# Tuning a nanobody against a DUF2004 domain

A phenylalanine on one strand of the target, a DUF2004 domain-containing protein, offers a binder a flat, oily ring to rest against. The rest of the site mixes hydrophobic, polar and charged side chains. Every structure and binding effect here is computed, and however plausible, none has been measured.

Target sequence: MINNLSIVENIEEAETQALHFGLDVTGMDPDSVIMKVNEYIVLNAITKPVPETNSIQIELSDILTLRNEITDFIAEYRVLNILAGESKRYIVLCKLEDEHNDSYDLLFYVLDDNNNLELLTADEWPDVEKLYEEQV

Starting nanobody: EVQLVESGGGLVQAGESLRLSCAASGSIENVLFTGWYRQPPGKQREGVAAINSIGGTIYAESVKGRFAISKANAKNTVYLQMNSLRPEDTAVYYCKVATTRGDYWGQGTQVTVSS

The predicted pose of the binder on its target:
Amino acid sequence: MINNLSIVENIEEAETQALHFGLDVTGMDPDSVIMKVNEYIVLNAITKPVPETNSIQIELSDILTLRNEITDFIAEYRVLNILAGESKRYIVLCKLEDEHNDSYDLLFYVLDDNNNLELLTADEWPDVEKLYEEQV
Amino acid sequence: EVQLVESGGGLVQAGESLRLSCAASGSIENVLFTGWYRQPPGKQREGVAAINSIGGTIYAESVKGRFAISKANAKNTVYLQMNSLRPEDTAVYYCKVATTRGDYWGQGTQVTVSS
């Protein structure tokens, strides 16, 4: 897996990561920015636990077993959407245990040809959000 | 420096309950999550349960429905209620507090479940 997310300790790193995650931190004090960004980092630090083999196809409604690199917990995630961009595919996940709650976090990744999860760049977020809204 | 102290471990029979406590010696700032981890004999340490700053919890699949994590903020203490214990729950249990400036680990408490 690539994208080794790690906890950020200062405002400069936190603001850089906020841009990467598409988080709006305008007007927030530095300590609040650092906490918000790190909460997102912890939430989004998932990856395949072991490359058992090439996963065949990942399909809508599949359940993926993923490891969080920061907490070391392994959990199941539901594939809510697979979005086709111009040159990339994107995947939208939620934690399986949360899928029937009134609200839950959505996790967005680039899905490469080997079924690895990569973070979106700041430039990709507006287009991916538009694609997602069109599928709902 | 703040220290975490686990307590409540011991020897019990299968089907019984234990409650582990993790008490911090002082306030810890910028906590992202607090969790319980365990190391079974001859195996790597594994996550058991964690609770985040807004009360959200996660559990290992093997303990769901049997274990419950909770915290008492006024006491700087996190608890793990362990019900319906099985021999495979035998391990040294550690608490961890993850912060924006690093992690705190306790020294561990032994839980032994005999059949």

Numbering runs sequentially along each chain, with no antibody scheme. The phenylalanine is target F73, covered by the binder's Y37, A50 and I58, while binder L32 lies against target I7, M35 and N38. Mutations are always in the binder, and each variant is compared with the template, the best design so far.

## L32F, I58V and T100V

What happens when all three CDR loops change at once?

Prediction: The variant is expected to be a much weaker binder, and the template stays. No reliable pose emerges. All three original residues touch the target, T100 at I34, so the blame cannot be assigned.

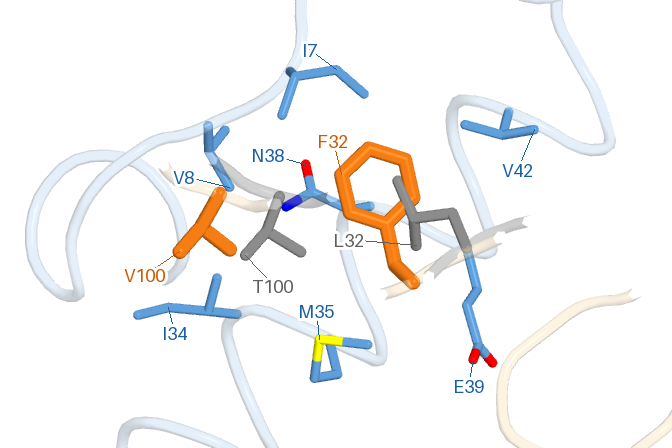
L32F and T100V near target I7, I34, M35 and N38, with old side chains gray, new ones orange and target residues blue. Only one of the repeated predictions is pictured each time, with dashes for its possible hydrogen bonds; the text goes by what most predictions agree on, which may be fewer bonds.

## I58V

What does this CDR2 mutation do alone?

Prediction: Binding is expected to stay about the same, so the template stands. Valine, one carbon shorter, still meets target F73 but no longer reaches K95, and binder S53 loses its hydrogen bond to target E39. Neither contact appears essential.

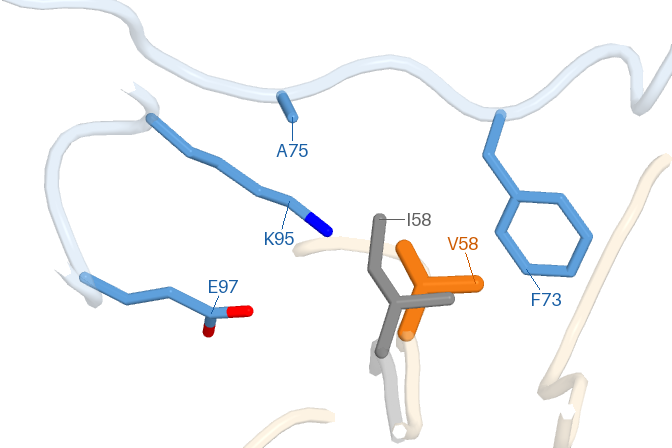
I58V beside target F73 and K95.

## F33T, Y59F and T100L

How does the binder respond to removing a ring and two hydroxyls?

Prediction: It is predicted to bind far more weakly, and the mutations are dropped. The pose becomes uncertain. Threonine may be too small to replace F33 against target V42 and T71, but the other two mutations could also contribute.

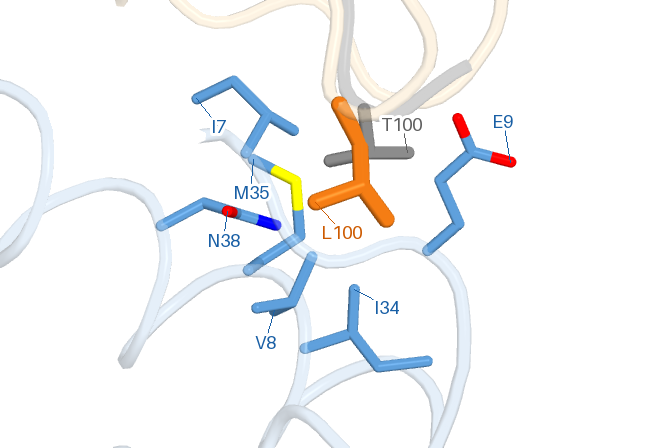
T100L, laid onto the template's pose, near target I7, I34 and N38.

## N30W, A50M and I58Y

What do three larger side chains bring?

Prediction: A much weaker binder is expected, leaving the template unchanged. The model finds no convincing placement. Binder A50 and I58 both rest on target F73, so enlarging them together may crowd that ring, though N30W could matter too.

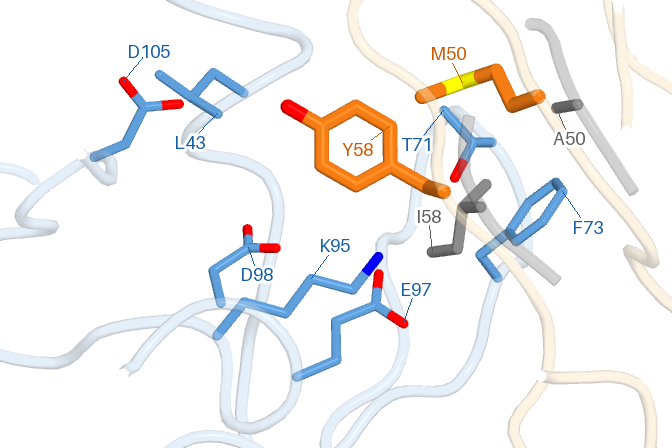
I58Y and A50M near target T71, F73 and K95.

## N30K and I54P

What follows from a lysine in CDR1 and a proline in CDR2?

Prediction: This variant is predicted to bind more tightly and becomes the template. Where N30 only grazes target M35, K30 lies along M35 and D31 and forms a salt bridge with D31. Lysine suits the spot, having an oily stem and a positive tip.

P54 rests against target E39, whereas I54 has no lasting partner. Binder S53 loses its bond to E39, and T100 loosens from target I34. Either mutation, or both, could supply the gain.

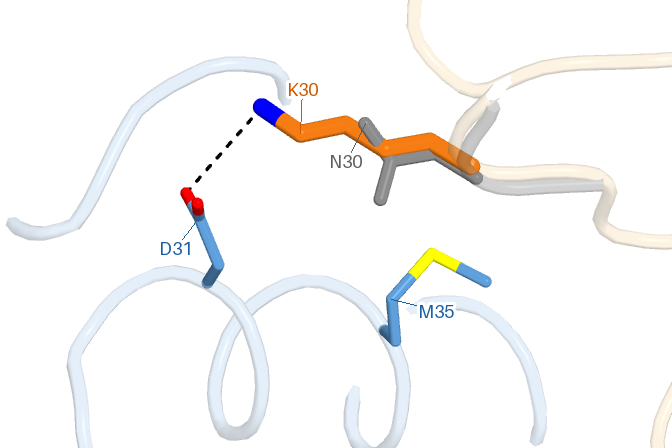
N30K beside target D31 and M35.

## V31L

How much does one extra carbon in CDR1 matter?

Prediction: The leucine variant is expected to be a far weaker binder and is discarded. Its pose is unreliable. V31 only brushes target M35, so contacts explain little; perhaps valine's branching next to the backbone helps shape the loop.

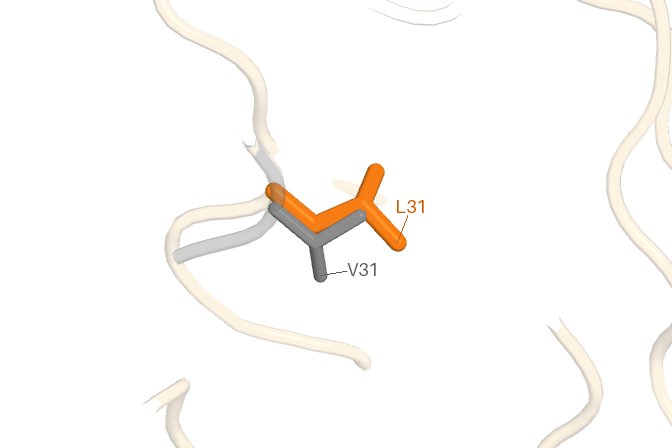
V31L, with no target residue close enough to be drawn.

## P54E and T100F

What about an acid in CDR2 and a ring in CDR3?

Prediction: The pair is predicted to bind much more weakly, so the template stays. No dependable complex forms in the model. Glutamate could be repelled by target E39, which P54 touches, and phenylalanine may not fit where T100 skims target I7, I34 and N38.

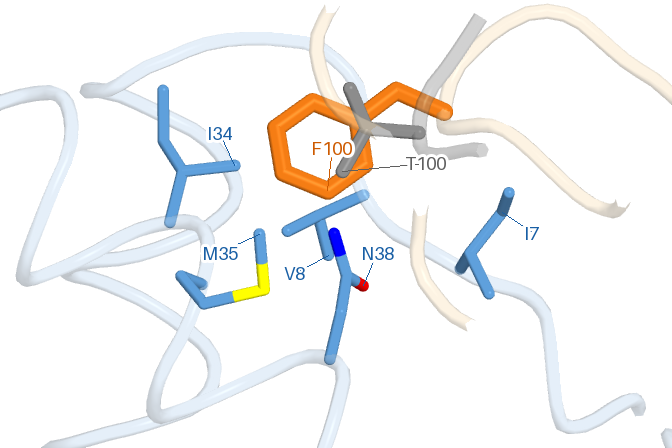
T100F near target I7, I34 and N38.

## N52T

What can a swap between two polar CDR2 residues do?

Prediction: A stronger binder is expected, and N52T joins the template. Neither side chain holds a steady target contact, but binder L32 now reaches target V42, S53 regains its bond to E39, and T100 settles back onto I34. Threonine probably acts indirectly, by adjusting how the loops sit.

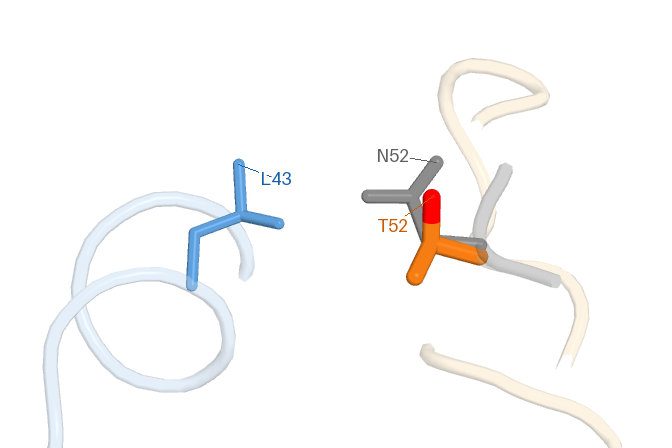
N52T near target L43.

## I58W

How does the largest side chain fare here?

Prediction: Tryptophan is predicted to make the nanobody bind far more weakly, and isoleucine stays. In this template I58 rests on target F73 alone. W58 spreads across V42, N68, T71, F73 and K95, while binder S53 loses its bond to target E39. More contact need not mean a better fit: the bulky ring may push the binder out of position.

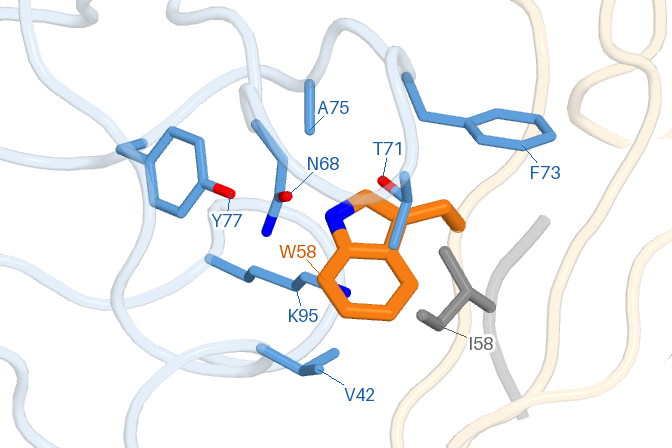
I58W among target V42, N68, T71, F73 and K95.

## V31T, L32W and Y59F

What comes of reshaping CDR1 while removing a hydroxyl from CDR2?

Prediction: The result is expected to be a much weaker binder and is set aside. No trustworthy pose is found. V31 and Y59 make little or no contact, whereas L32 nestles among target I7, M35, N38 and V42. Crowding by tryptophan is plausible, but V31T may also disturb the loop.

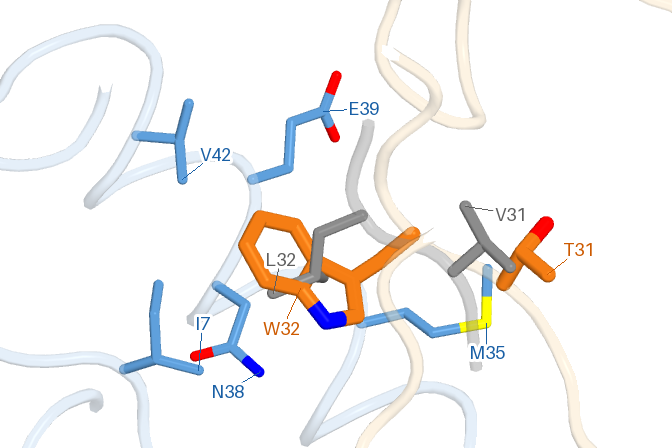
L32W and V31T near target I7, M35, N38 and V42.

## L32G and T100W

What if bulk moves from CDR1 to CDR3?

Prediction: This combination is predicted to bind much more weakly, and the template holds. The nanobody adopts a different pose. G32 gives up leucine's packing and only grazes target V42. W100 leaves target I34 for L43 and L107, hydrogen bonding to the L43 backbone, but these new contacts apparently fail to compensate.

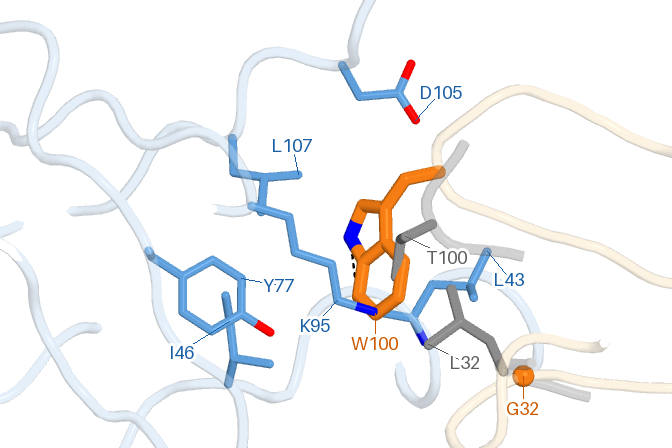
T100W and L32G near target L43 and L107, with the old binder laid onto the new pose.

## S53Y and Y59F

How do two aromatic substitutions in CDR2 play out?

Prediction: The variant is predicted to bind about as tightly as the template, which is kept. Position 53 trades its hydrogen bond to target E39 for packing against M35, and F59 just brushes target F73. The bond again looks dispensable, and Y59F is tolerable in this company.

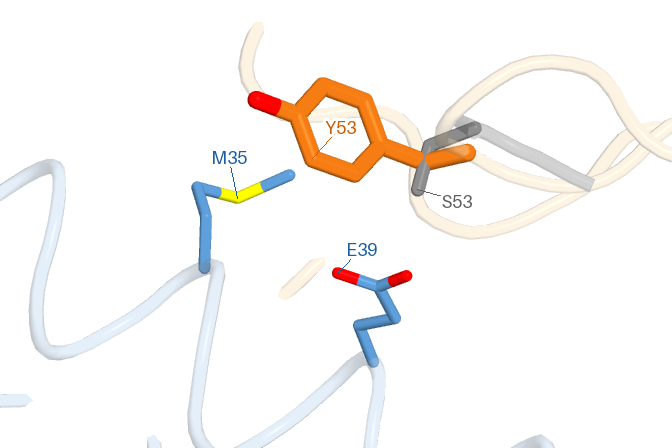
S53Y beside target M35 and E39.

## P54T and T100P

What happens when threonine and proline trade places?

Prediction: Neither a stronger nor a weaker binder is expected, so the template remains. T54 keeps proline's contact with target E39 and adds a hydrogen bond, as does binder T52. P100 shifts from target I34 to I7, and binder I58 and E61 pick up target L43 and E97, respectively.

Meanwhile, the binder loses K30's salt bridge, L32's contact with target M35 and S53's hydrogen bond. Gains and losses seem to cancel.

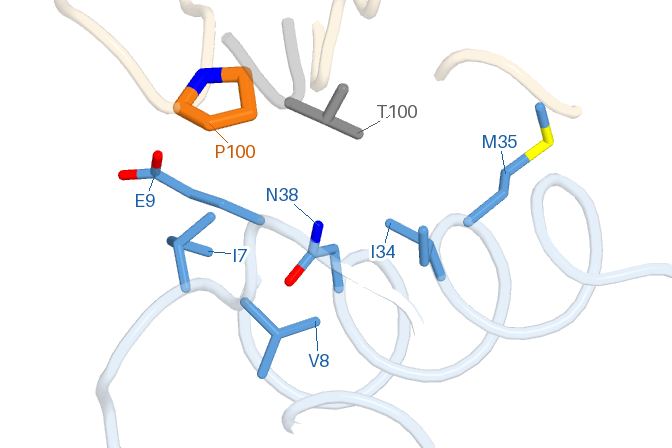
T100P near target I7 and I34.

## I58E

What does a negative charge do in place of this isoleucine?

Prediction: Binding is expected to be essentially unchanged, and the mutation is not adopted. Glutamate still rests on target F73 and adds a salt bridge to K95. The cost of drawing a charge out of water may offset that attraction.

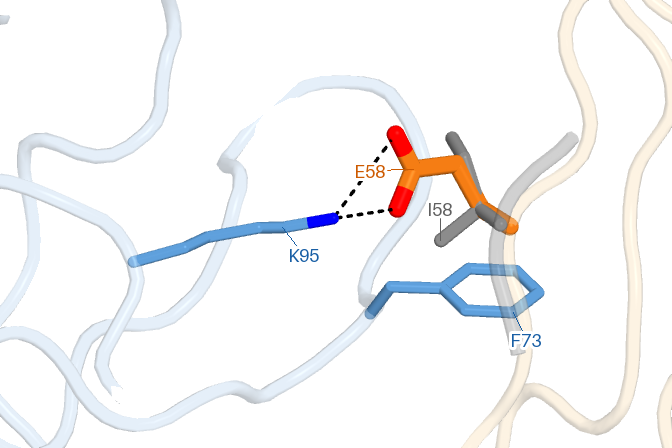
I58E beside target F73 and K95.

## V31I, T57F and I58E

How does the same glutamate fare with two hydrophobic companions?

Prediction: Together they are predicted to bind more tightly, and all three enter the template. E58 again pairs with target K95 and rests on F73. F57 grazes K95, where T57 has no steady contact, and I31 brushes target M35 just as valine does. Binder F33 lets go of target V42.

Since I58E alone changes little, the gain presumably needs at least one companion, though the contacts do not say which. Isoleucine, unlike leucine, keeps valine's branching next to the backbone, which may be why position 31 accepts it.

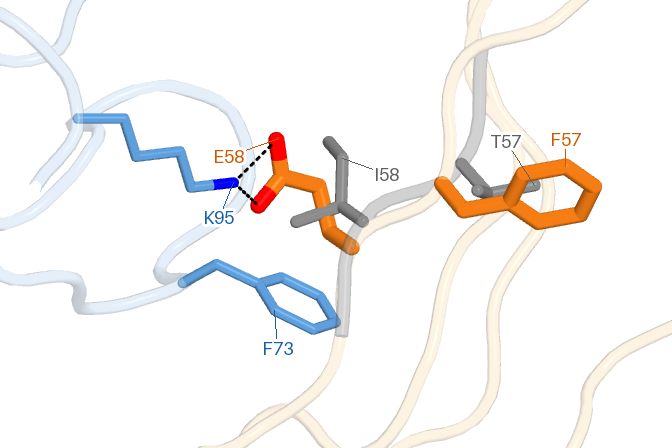
I58E and T57F beside target F73 and K95.

## L32F and T99I

What do larger hydrophobic residues do in CDR1 and CDR3?

Prediction: A far weaker binder is expected, and both mutations are dropped. The placement is too uncertain to read. T99 only skims target I7, while L32 is closely surrounded, making L32F the likelier cause.

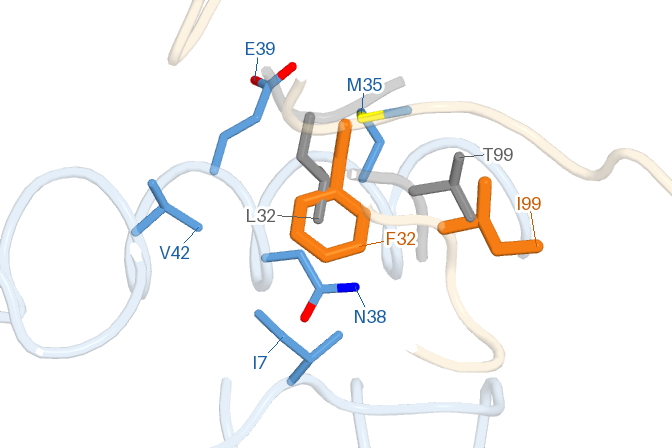
L32F and T99I near target I7, M35, N38 and V42.

## L32F

What does the phenylalanine do by itself?

Prediction: It is predicted to make the nanobody bind much more weakly, so leucine stays. F32 keeps target I7, N38 and V42 but exchanges M35 for E39. A rigid ring seems to fit this patch less well than leucine, which could also account for the earlier variants carrying L32F.

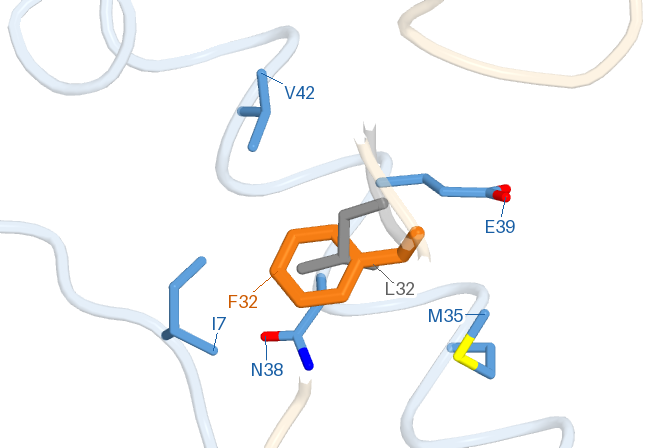
L32F among target I7, M35, N38, E39 and V42.

## What the target asks of a binder

The best design carries N30K, V31I, N52T, I54P, T57F and I58E. It has a confidently modelled interface and is predicted to bind far more tightly than the starting nanobody.

Final sequence: EVQLVESGGGLVQAGESLRLSCAASGSIEKILFTGWYRQPPGKQREGVAAITSPGGFEYAESVKGRFAISKANAKNTVYLQMNSLRPEDTAVYYCKVATTRGDYWGQGTQVTVSS

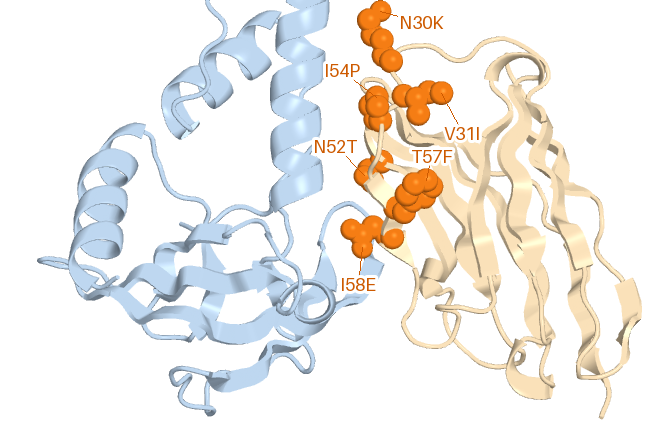
The final complex, with the target pale blue, the binder pale orange and the side chains that differ from the start as orange spheres.

The predictions favor close packing on two patches. On the helical side, binder L32 fits among target I7, M35, N38 and V42, and T100 meets I34. On the strand side, binder Y37, A50 and E58 cover target F73, while F33 rests on target T71 and Y37 hydrogen bonds to that residue's backbone.

Complementary charges flank this core: binder K30 pairs with target D31, E58 with K95, and K64 with E97, although none is shown to help on its own. Away from direct contact, the predictions favor threonine at binder position 52 and valine or isoleucine at 31.

They argue against phenylalanine at 32, tryptophan at 58 and leucine at 31, each costly alone. Larger hydrophobic residues at 100 also warrant caution, though they are tested only in combination. This target appears to prefer a snug fit to added bulk.